User: The target is a baseplate J/gp47 family protein from Gammaproteobacteria. Where does this 66-residue minibinder sit on it?

Target sequence: EVVLTVLSREGDGTAEKDLLDVVEKALNSENVRPVADRLTVRSAEIIPYRVEATIFLYPGPEAEPVMAAAKASLQNYIASQTRLGRDIRRSAIFAALHVEGVQRVELASPLADVVLNKTQAASCTQWSVTNGGTDE

Starting binder: DSEEERERRRLLRMIIRVLRAIAQAAREGDYERLYALLRKLEMLFQMLAEEEGGAADYEIYIQLVQ

Co-folded model of the target and the binder:
Amino acid sequence: EVVLTVLSREGDGTAEKDLLDVVEKALNSENVRPVADRLTVRSAEIIPYRVEATIFLYPGPEAEPVMAAAKASLQNYIASQTRLGRDIRRSAIFAALHVEGVQRVELASPLADVVLNKTQAASCTQWSVTNGGTDE
Amino acid sequence: DSEEERERRRLLRMIIRVLRAIAQAAREGDYERLYALLRKLEMLFQMLAEEEGGAADYEIYIQLVQ
Repeated sequence: EVVLTVLSREGDGTAEKDLLDVVEKALNSENVRPVADRLTVRSAEIIPYRVEATIFLYPGPEAEPVMAAAKASLQNYIASQTRLGRDIRRSAIFAALHVEGVQRVELASPLADVVLNKTQAASCTQWSVTNGGTDE
Repeated sequence: DSEEERERRRLLRMIIRVLRAIAQAAREGDYERLYALLRKLEMLFQMLAEEEGGAADYEIYIQLVQ
């Protein structure tokens, strides 16, 4: 048996069910079956997670550019991890948020790393980055 | 029968042919061809999604299960 796991990089990562149903039905109705071999096409299992973080900035220049840079960096990380079998690591989130001007990061969510196998992908359902103020 | 519907059917026929070739390559143990076919399948899925008004990028993982 051959199993194909499909991830869409749009939406929550779920491949469109109508598309997969049509392909699978066409495969089965045309009897594409070598002896003992069968082919199944399915969508990846999507594991949701949230990012909730507070960052503290060094005193000094305007906070808005630092906040924007941290948010952009986090969004890039989230997008880069939307792939089959790509873990979400708390340490990587800290690193993404710790852009120039950031004193420290507090991460409320996820509480633990999200560890995945090749048939799974993570989907960030919400993220927030809050300015906690300044600290030295 | 619109041109969009004809192209969709053409893409589906190409997808079915590639899936048949994947099954054959897996049966023969031709892993180099199998991986090439998987890349082609990803492209075809993307083309089909684009015909439906969206741009989607797909990743496919294959398992050979006894």

Expert: The site is the target's N-terminal strand and a nearby helix. Every structure and outcome here comes from modelling the interface, so each is a prediction, not a measurement.

The binder's C-terminal strand pairs with the target strand through backbone hydrogen bonds from Glu59, Tyr61, Gln63 and Val65. Its two helices cover hydrophobic target residues, including Leu19, Val22 and Leu27. Each variant is compared with the parent sequence, meaning the best design so far.

User: What do Glu59Trp and Leu64Ala do together in the binder's strand?

Expert: They give a predicted loss. Binder Glu59 forms salt bridges with target Arg9 and Arg83, and binder Leu64 rests against target Val2. The variant cannot be placed reliably, and neither substitution can be blamed alone.

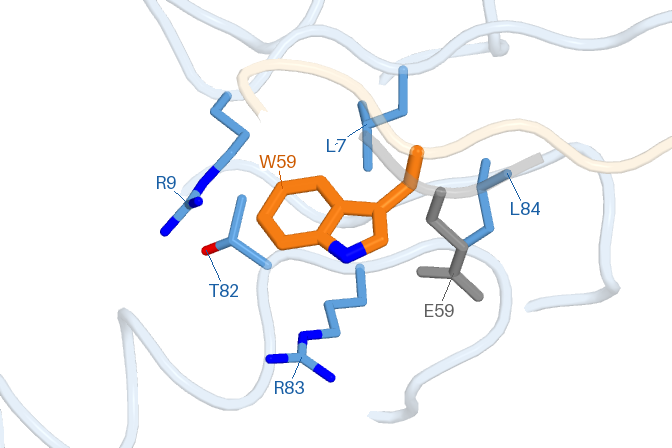
Glu59Trp near target Arg9, Arg83 and Leu84, with the old side chain gray, the new one orange and target residues blue. The close-ups each come from a single predicted structure, whose polar contacts are dashed; a bond that most other predictions lack is treated as absent in the text.

User: What about Gly53His, in the loop after the second helix?

Expert: It is disfavored by the calculation. Binder Gly53 has no consistent target contact, and the variant's position is uncertain. The loop may need glycine's backbone freedom.

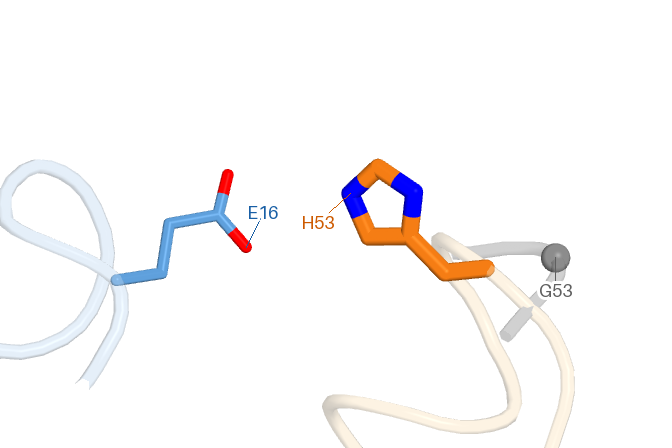
Gly53His laid onto the parent's pose, near target Glu16.

User: And Ile16Arg with Glu52Met, one in each helix?

Expert: This is a large predicted gain, and the variant becomes the parent sequence. Binder Ile16 touches target Ala26 and Leu27, whereas arginine reaches Leu27 and Val32. Binder Glu52 sits near the like-charged target Glu16, whereas methionine lies against target Asp18, Leu19 and Val22.

Binder Leu12 also gains contact with target Val23 and Ala26, though binder Arg20 loses its salt bridge to target Glu30. Trading repulsion for hydrophobic contact plausibly helps, but the two substitutions' effects cannot be separated.

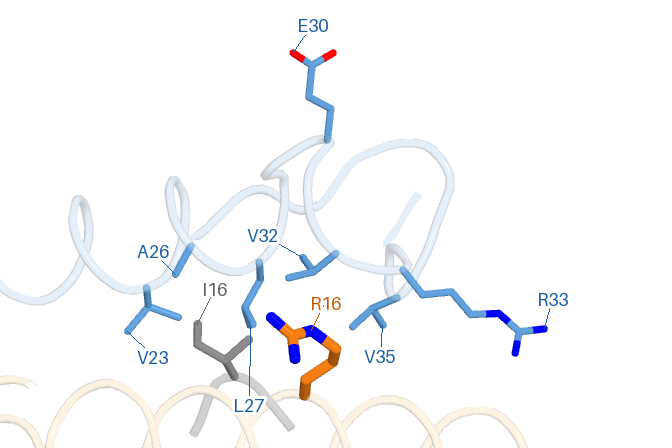
Ile16Arg beside target Ala26, Leu27, Glu30 and Val32.

User: How does Gly53His fare on this new parent?

Expert: The variant is a much poorer predicted binder. Unlike glycine, histidine touches target Glu16, but binder Leu19 shifts from target Leu4 to Leu27, and binder Arg20 leaves target Arg33. The loop substitution may disturb how the first helix sits.

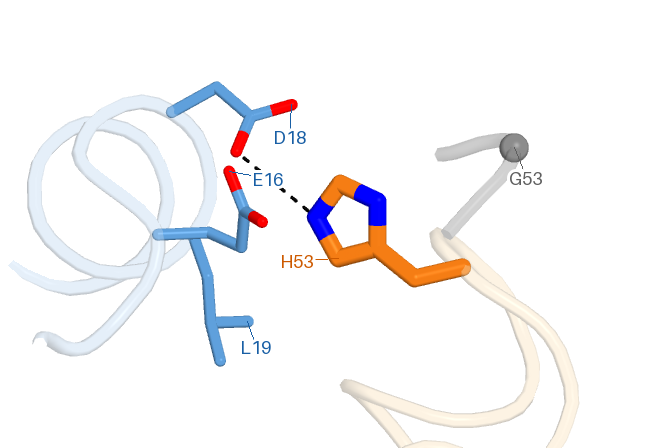
Gly53His with target Glu16, Asp18 and Leu19.

User: What happens with Leu19Met in the binder's first helix?

Expert: It brings a large predicted loss. The leucine contacts target Leu4 and Val35, while methionine meets Leu27 and Leu39 instead. Binder Phe45 loses target Val41, and binder Ala49 loses target Leu19, suggesting that the longer side chain unsettles the second helix too.

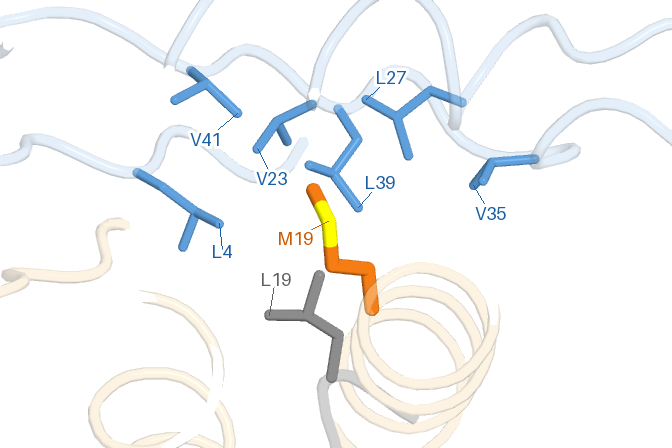
Leu19Met among target Leu4, Leu27, Val35 and Leu39.

User: How about Arg16Glu with Tyr61Phe?

Expert: The calculation strongly disfavors the pair and finds no dependable bound arrangement. In the parent, binder Arg16 lies against target Leu27 and Val32, and binder Tyr61 against target Lys118 and Thr119. A negative charge near target Glu30 could be repelled, but this variant does not isolate that effect.

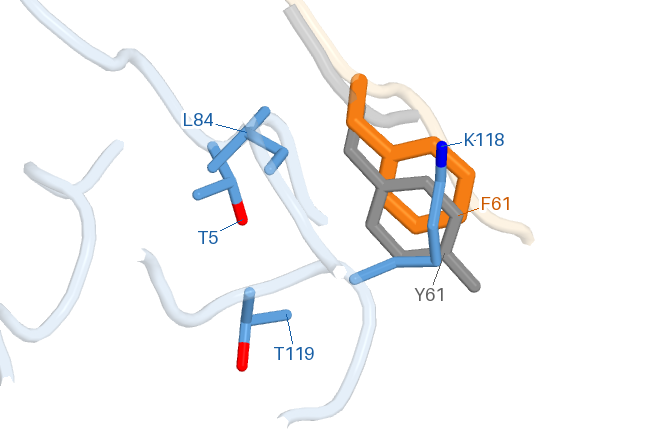
Tyr61Phe near target Thr5, Lys118 and Thr119.

User: What does Glu59Asp do?

Expert: It makes a much poorer predicted binder, with no reliable placement. Binder Glu59 bridges to target Arg9 and Arg83 and hydrogen-bonds to the backbone of target Leu84. Aspartate keeps the charge but is one carbon shorter, so reach probably matters.

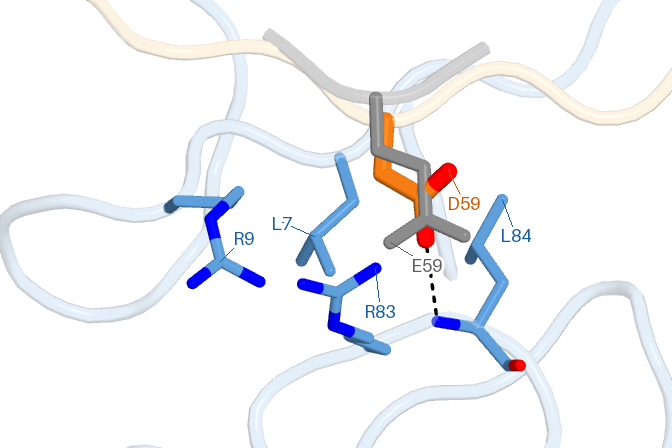
Glu59Asp with target Leu7, Arg9, Arg83 and Leu84.

User: And Leu19Val in the binder?

Expert: That is a predicted gain, and it joins the parent sequence. Valine keeps leucine's contact with target Val35 and gives up Leu4. Binder Phe45 also loses target Leu4, while binder Arg16 gains a hydrogen bond to the backbone of target Ala26. A compact side chain may let the helix settle better, which would also fit the methionine result.

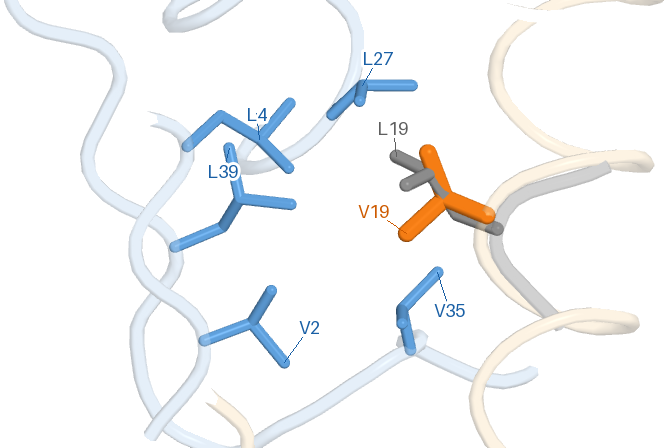
Leu19Val among target Leu4, Leu27, Val35 and Leu39.

User: What comes of combining Met52Asn and Glu59Ile?

Expert: A large predicted loss follows, with no trustworthy model of the complex. Asparagine is shorter and more polar than the methionine lying against target Asp18, Leu19 and Val22. Isoleucine cannot form glutamate's salt bridges to the target arginines. Either or both could be responsible.

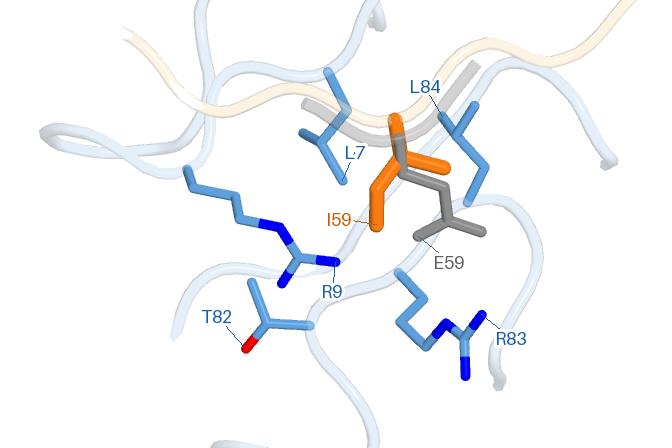
Glu59Ile beside target Arg9, Arg83 and Leu84.

User: What about Ala56Lys in the loop with Gln63Ala in the strand?

Expert: They are strongly disfavored by the calculation. Binder Ala56 rests on target Glu10, which lysine only grazes. Position 63 keeps its backbone bond to target Val3, but binder Ala49 and Val65 lose side-chain contact with target Leu19 and Glu1, respectively. Each substitution's share is unclear.

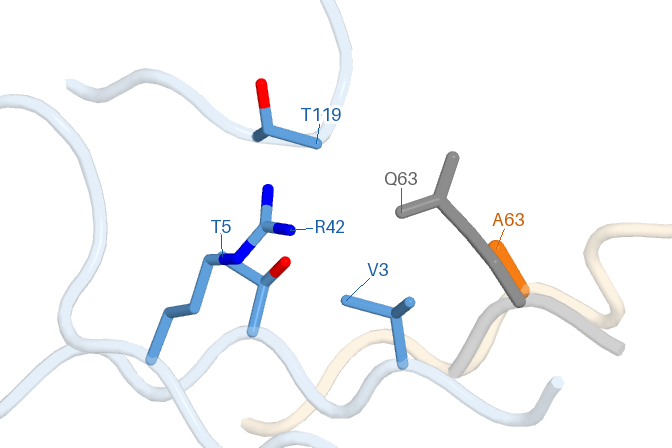
Gln63Ala with target Val3, Thr5, Arg42 and Thr119.

User: How does Gly53His do with binder Val19 in place?

Expert: It is again a large predicted loss. Histidine adds contact with target Glu16 and a hydrogen bond to Asp18, but binder Phe45 loses target Val6, and binder Ala49 loses target Leu19. The new polar contacts apparently do not repay the cost of replacing glycine.

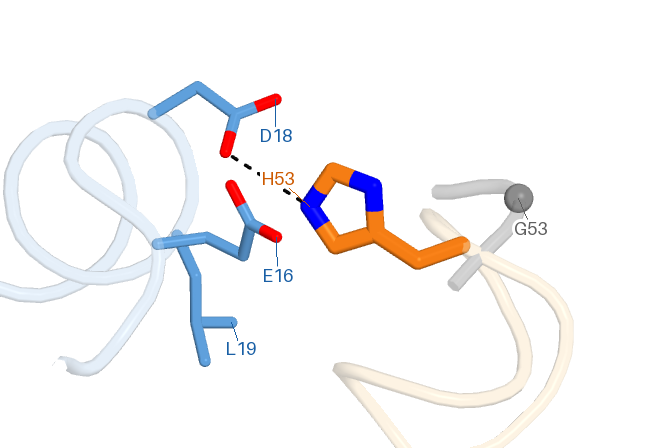
Gly53His near target Glu16, Asp18 and Leu19.

User: And Glu59Trp on its own?

Expert: This variant is a far poorer predicted binder. Tryptophan keeps the backbone bond to target Leu7 and lies against Arg9 and Arg83, but glutamate's salt bridges and its hydrogen bond to target Leu84 disappear. Bulk seems no replacement for that chemistry, even though binder Asp57 gains a salt bridge to target Arg9.

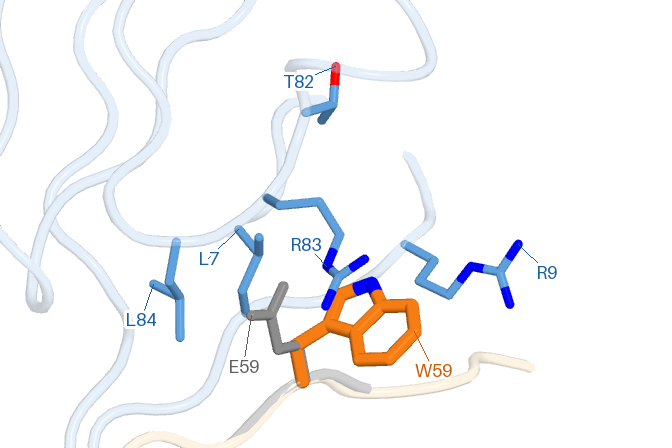
Glu59Trp among target Leu7, Arg9, Arg83 and Leu84.

User: What is the effect of Ile60Tyr, next along the strand?

Expert: The calculation disfavors it heavily. Both side chains touch target Leu4 and Val6. The binder's helices gain some contacts, but its Ile62 loses target Val2, and its Val65 no longer rests against target Glu1. The larger ring may loosen the end of the strand.

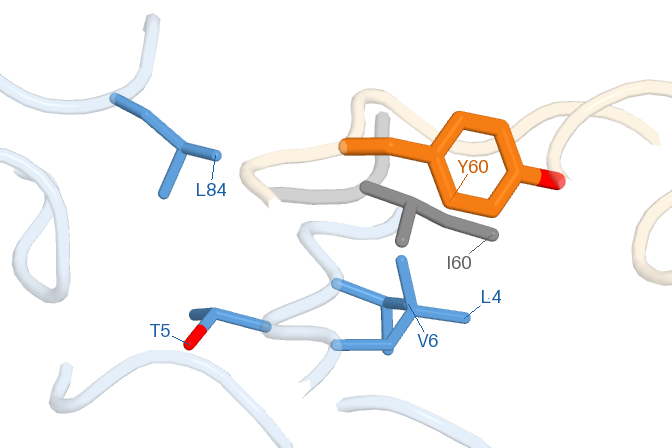
Ile60Tyr beside target Leu4, Thr5 and Val6.

User: How about Ala26Gln in the binder's first helix?

Expert: It gives a large predicted loss. Neither side chain consistently touches the target, and the only contact lost is between binder Ala49 and target Leu19. The contacts do not explain an effect this size.

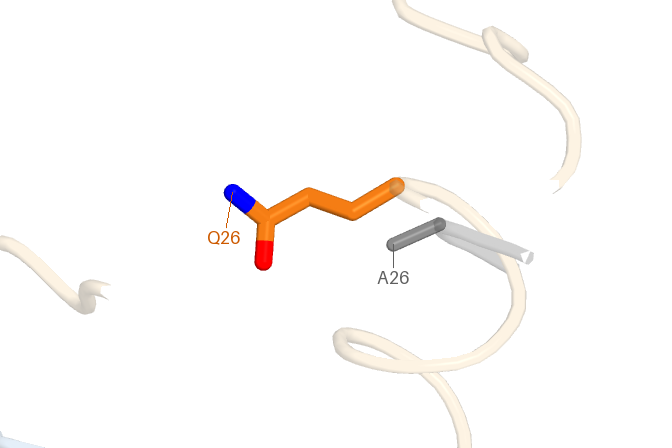
Ala26Gln, with no target residue close enough to be drawn.

User: What does Asp57Ser do, just before the strand?

Expert: It makes a better predicted binder, which becomes the parent sequence. Serine keeps the backbone hydrogen bond to target Arg9 but drops aspartate's further contact with that residue. Negative charge appears unnecessary here, although the contacts do not show why serine is preferred.

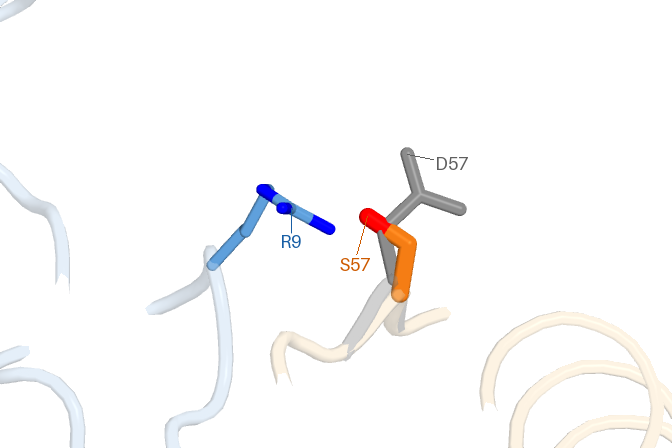
Asp57Ser next to target Arg9.

User: And Tyr61Ile with Ile62Val?

Expert: Predicted binding is about the same, so the parent sequence stays. Binder Ile61 keeps the backbone bond to target Thr5 and the contacts with Lys118 and Thr119, and also leans on Thr5 and Leu84. Binder Val62 retains target Leu4, but both it and binder Leu64 lose target Val2. These changes may offset each other.

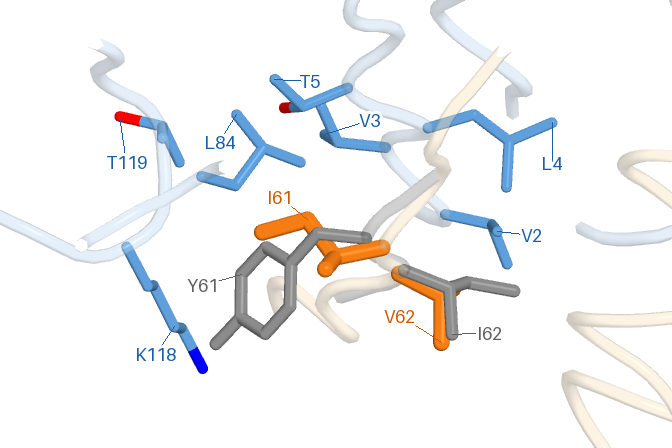
Tyr61Ile and Ile62Val with target Val2, Leu4, Thr5, Leu84, Lys118 and Thr119.

User: What happens with Met52Phe?

Expert: The predicted loss is large. In this parent, methionine touches target Asp18 and Leu19, while phenylalanine touches Leu19 and Val22. Binder Leu12, Ile15 and Arg16 lose target Val22, Val23 and Val32, respectively, so the rigid ring may push the first helix away.

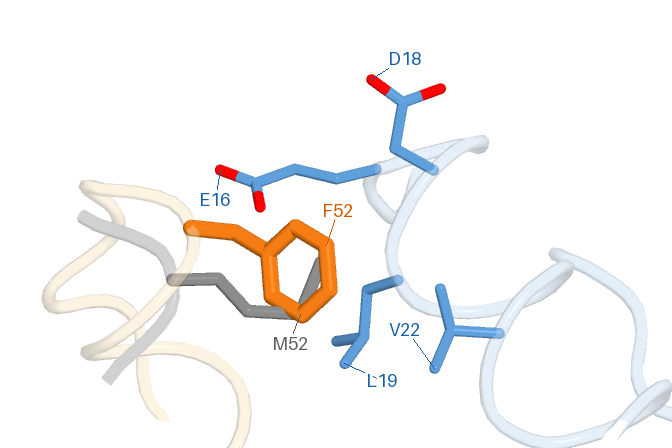
Met52Phe near target Asp18, Leu19 and Val22.

User: What about Arg20Met in the first helix?

Expert: It is roughly neutral in the calculation and is not carried forward. Binder Arg20 hydrogen-bonds to the backbone of target Arg33, a residue methionine only brushes, and binder Val19 loses target Leu27. That hydrogen bond seems to offer little net benefit.

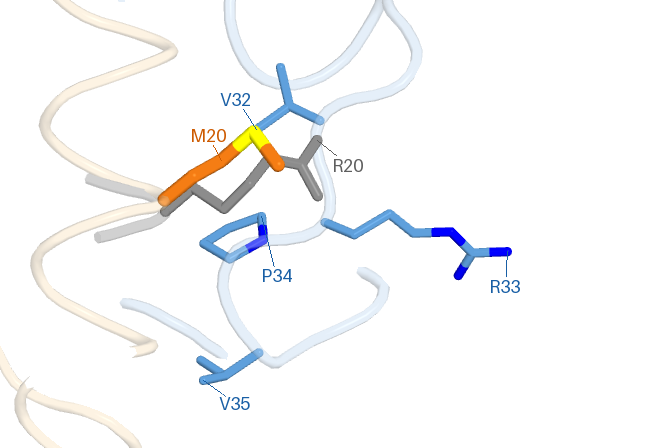
Arg20Met beside target Val32, Arg33, Pro34 and Val35.

User: How does Tyr61Phe fare alone?

Expert: Predicted binding is essentially unchanged, and the parent sequence keeps tyrosine. Phenylalanine preserves the backbone bond to target Thr5 and the contacts with Lys118 and Thr119, so the hydroxyl looks dispensable. This points toward Arg16Glu as the trouble in the earlier pair, though that parent differs.

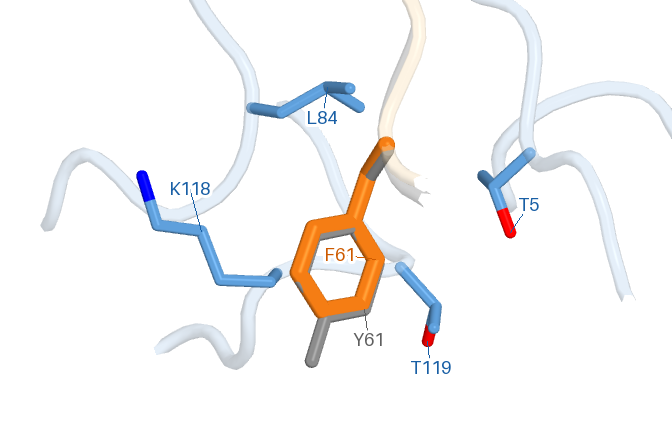
Tyr61Phe with target Thr5, Leu84, Lys118 and Thr119.

User: Which design is best overall?

Expert: It is the one carrying Ile16Arg, Leu19Val, Glu52Met and Asp57Ser, a far better predicted binder than the start, with a confidently modelled interface.

Final binder: DSEEERERRRLLRMIRRVVRAIAQAAREGDYERLYALLRKLEMLFQMLAEEMGGAASYEIYIQLVQ

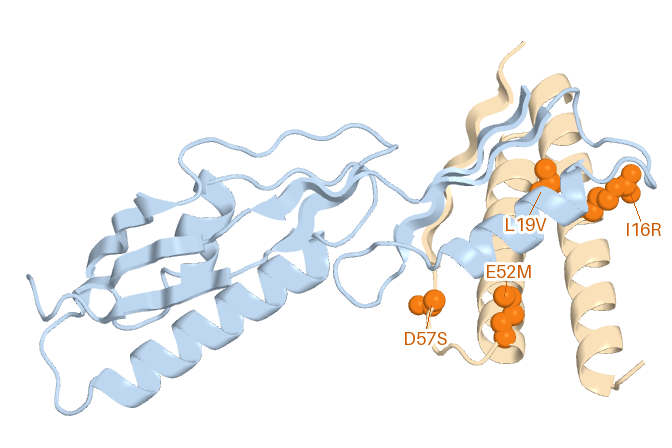
The whole final complex, with the target pale blue, the binder pale orange and the side chains that differ from the start as orange spheres.

User: What does this target want from a binder?

Expert: The predictions favor backbone pairing from binder positions 57 to 65 along the target's N-terminal segment, with aliphatic side chains at 60, 62 and 64 covering target Val2, Leu4 and Val6. They favor glutamate at binder position 59, apparently for the charge and reach to engage target Arg83 and the Leu84 backbone.

In the binder's helices, Leu12, Ile15, Phe45 and Leu48 supply hydrophobic contact. The predictions prefer compact valine at 19 and, as a pair, arginine at 16 beside target Leu27 and flexible methionine at 52 against target Leu19. In the binder's loop, they prefer glycine at 53 and serine at 57. Position 20 tolerates methionine, and 61 tolerates phenylalanine.

The binder substitutions to avoid, by these predictions, are aspartate or tryptophan at 59, phenylalanine at 52, tyrosine at 60, methionine at 19, histidine at 53, glutamine at 26 and probably glutamate at 16. Several of these larger side chains make contacts of their own while costing others elsewhere, so the predictions favor residues that let the strand and both helices sit against the target together.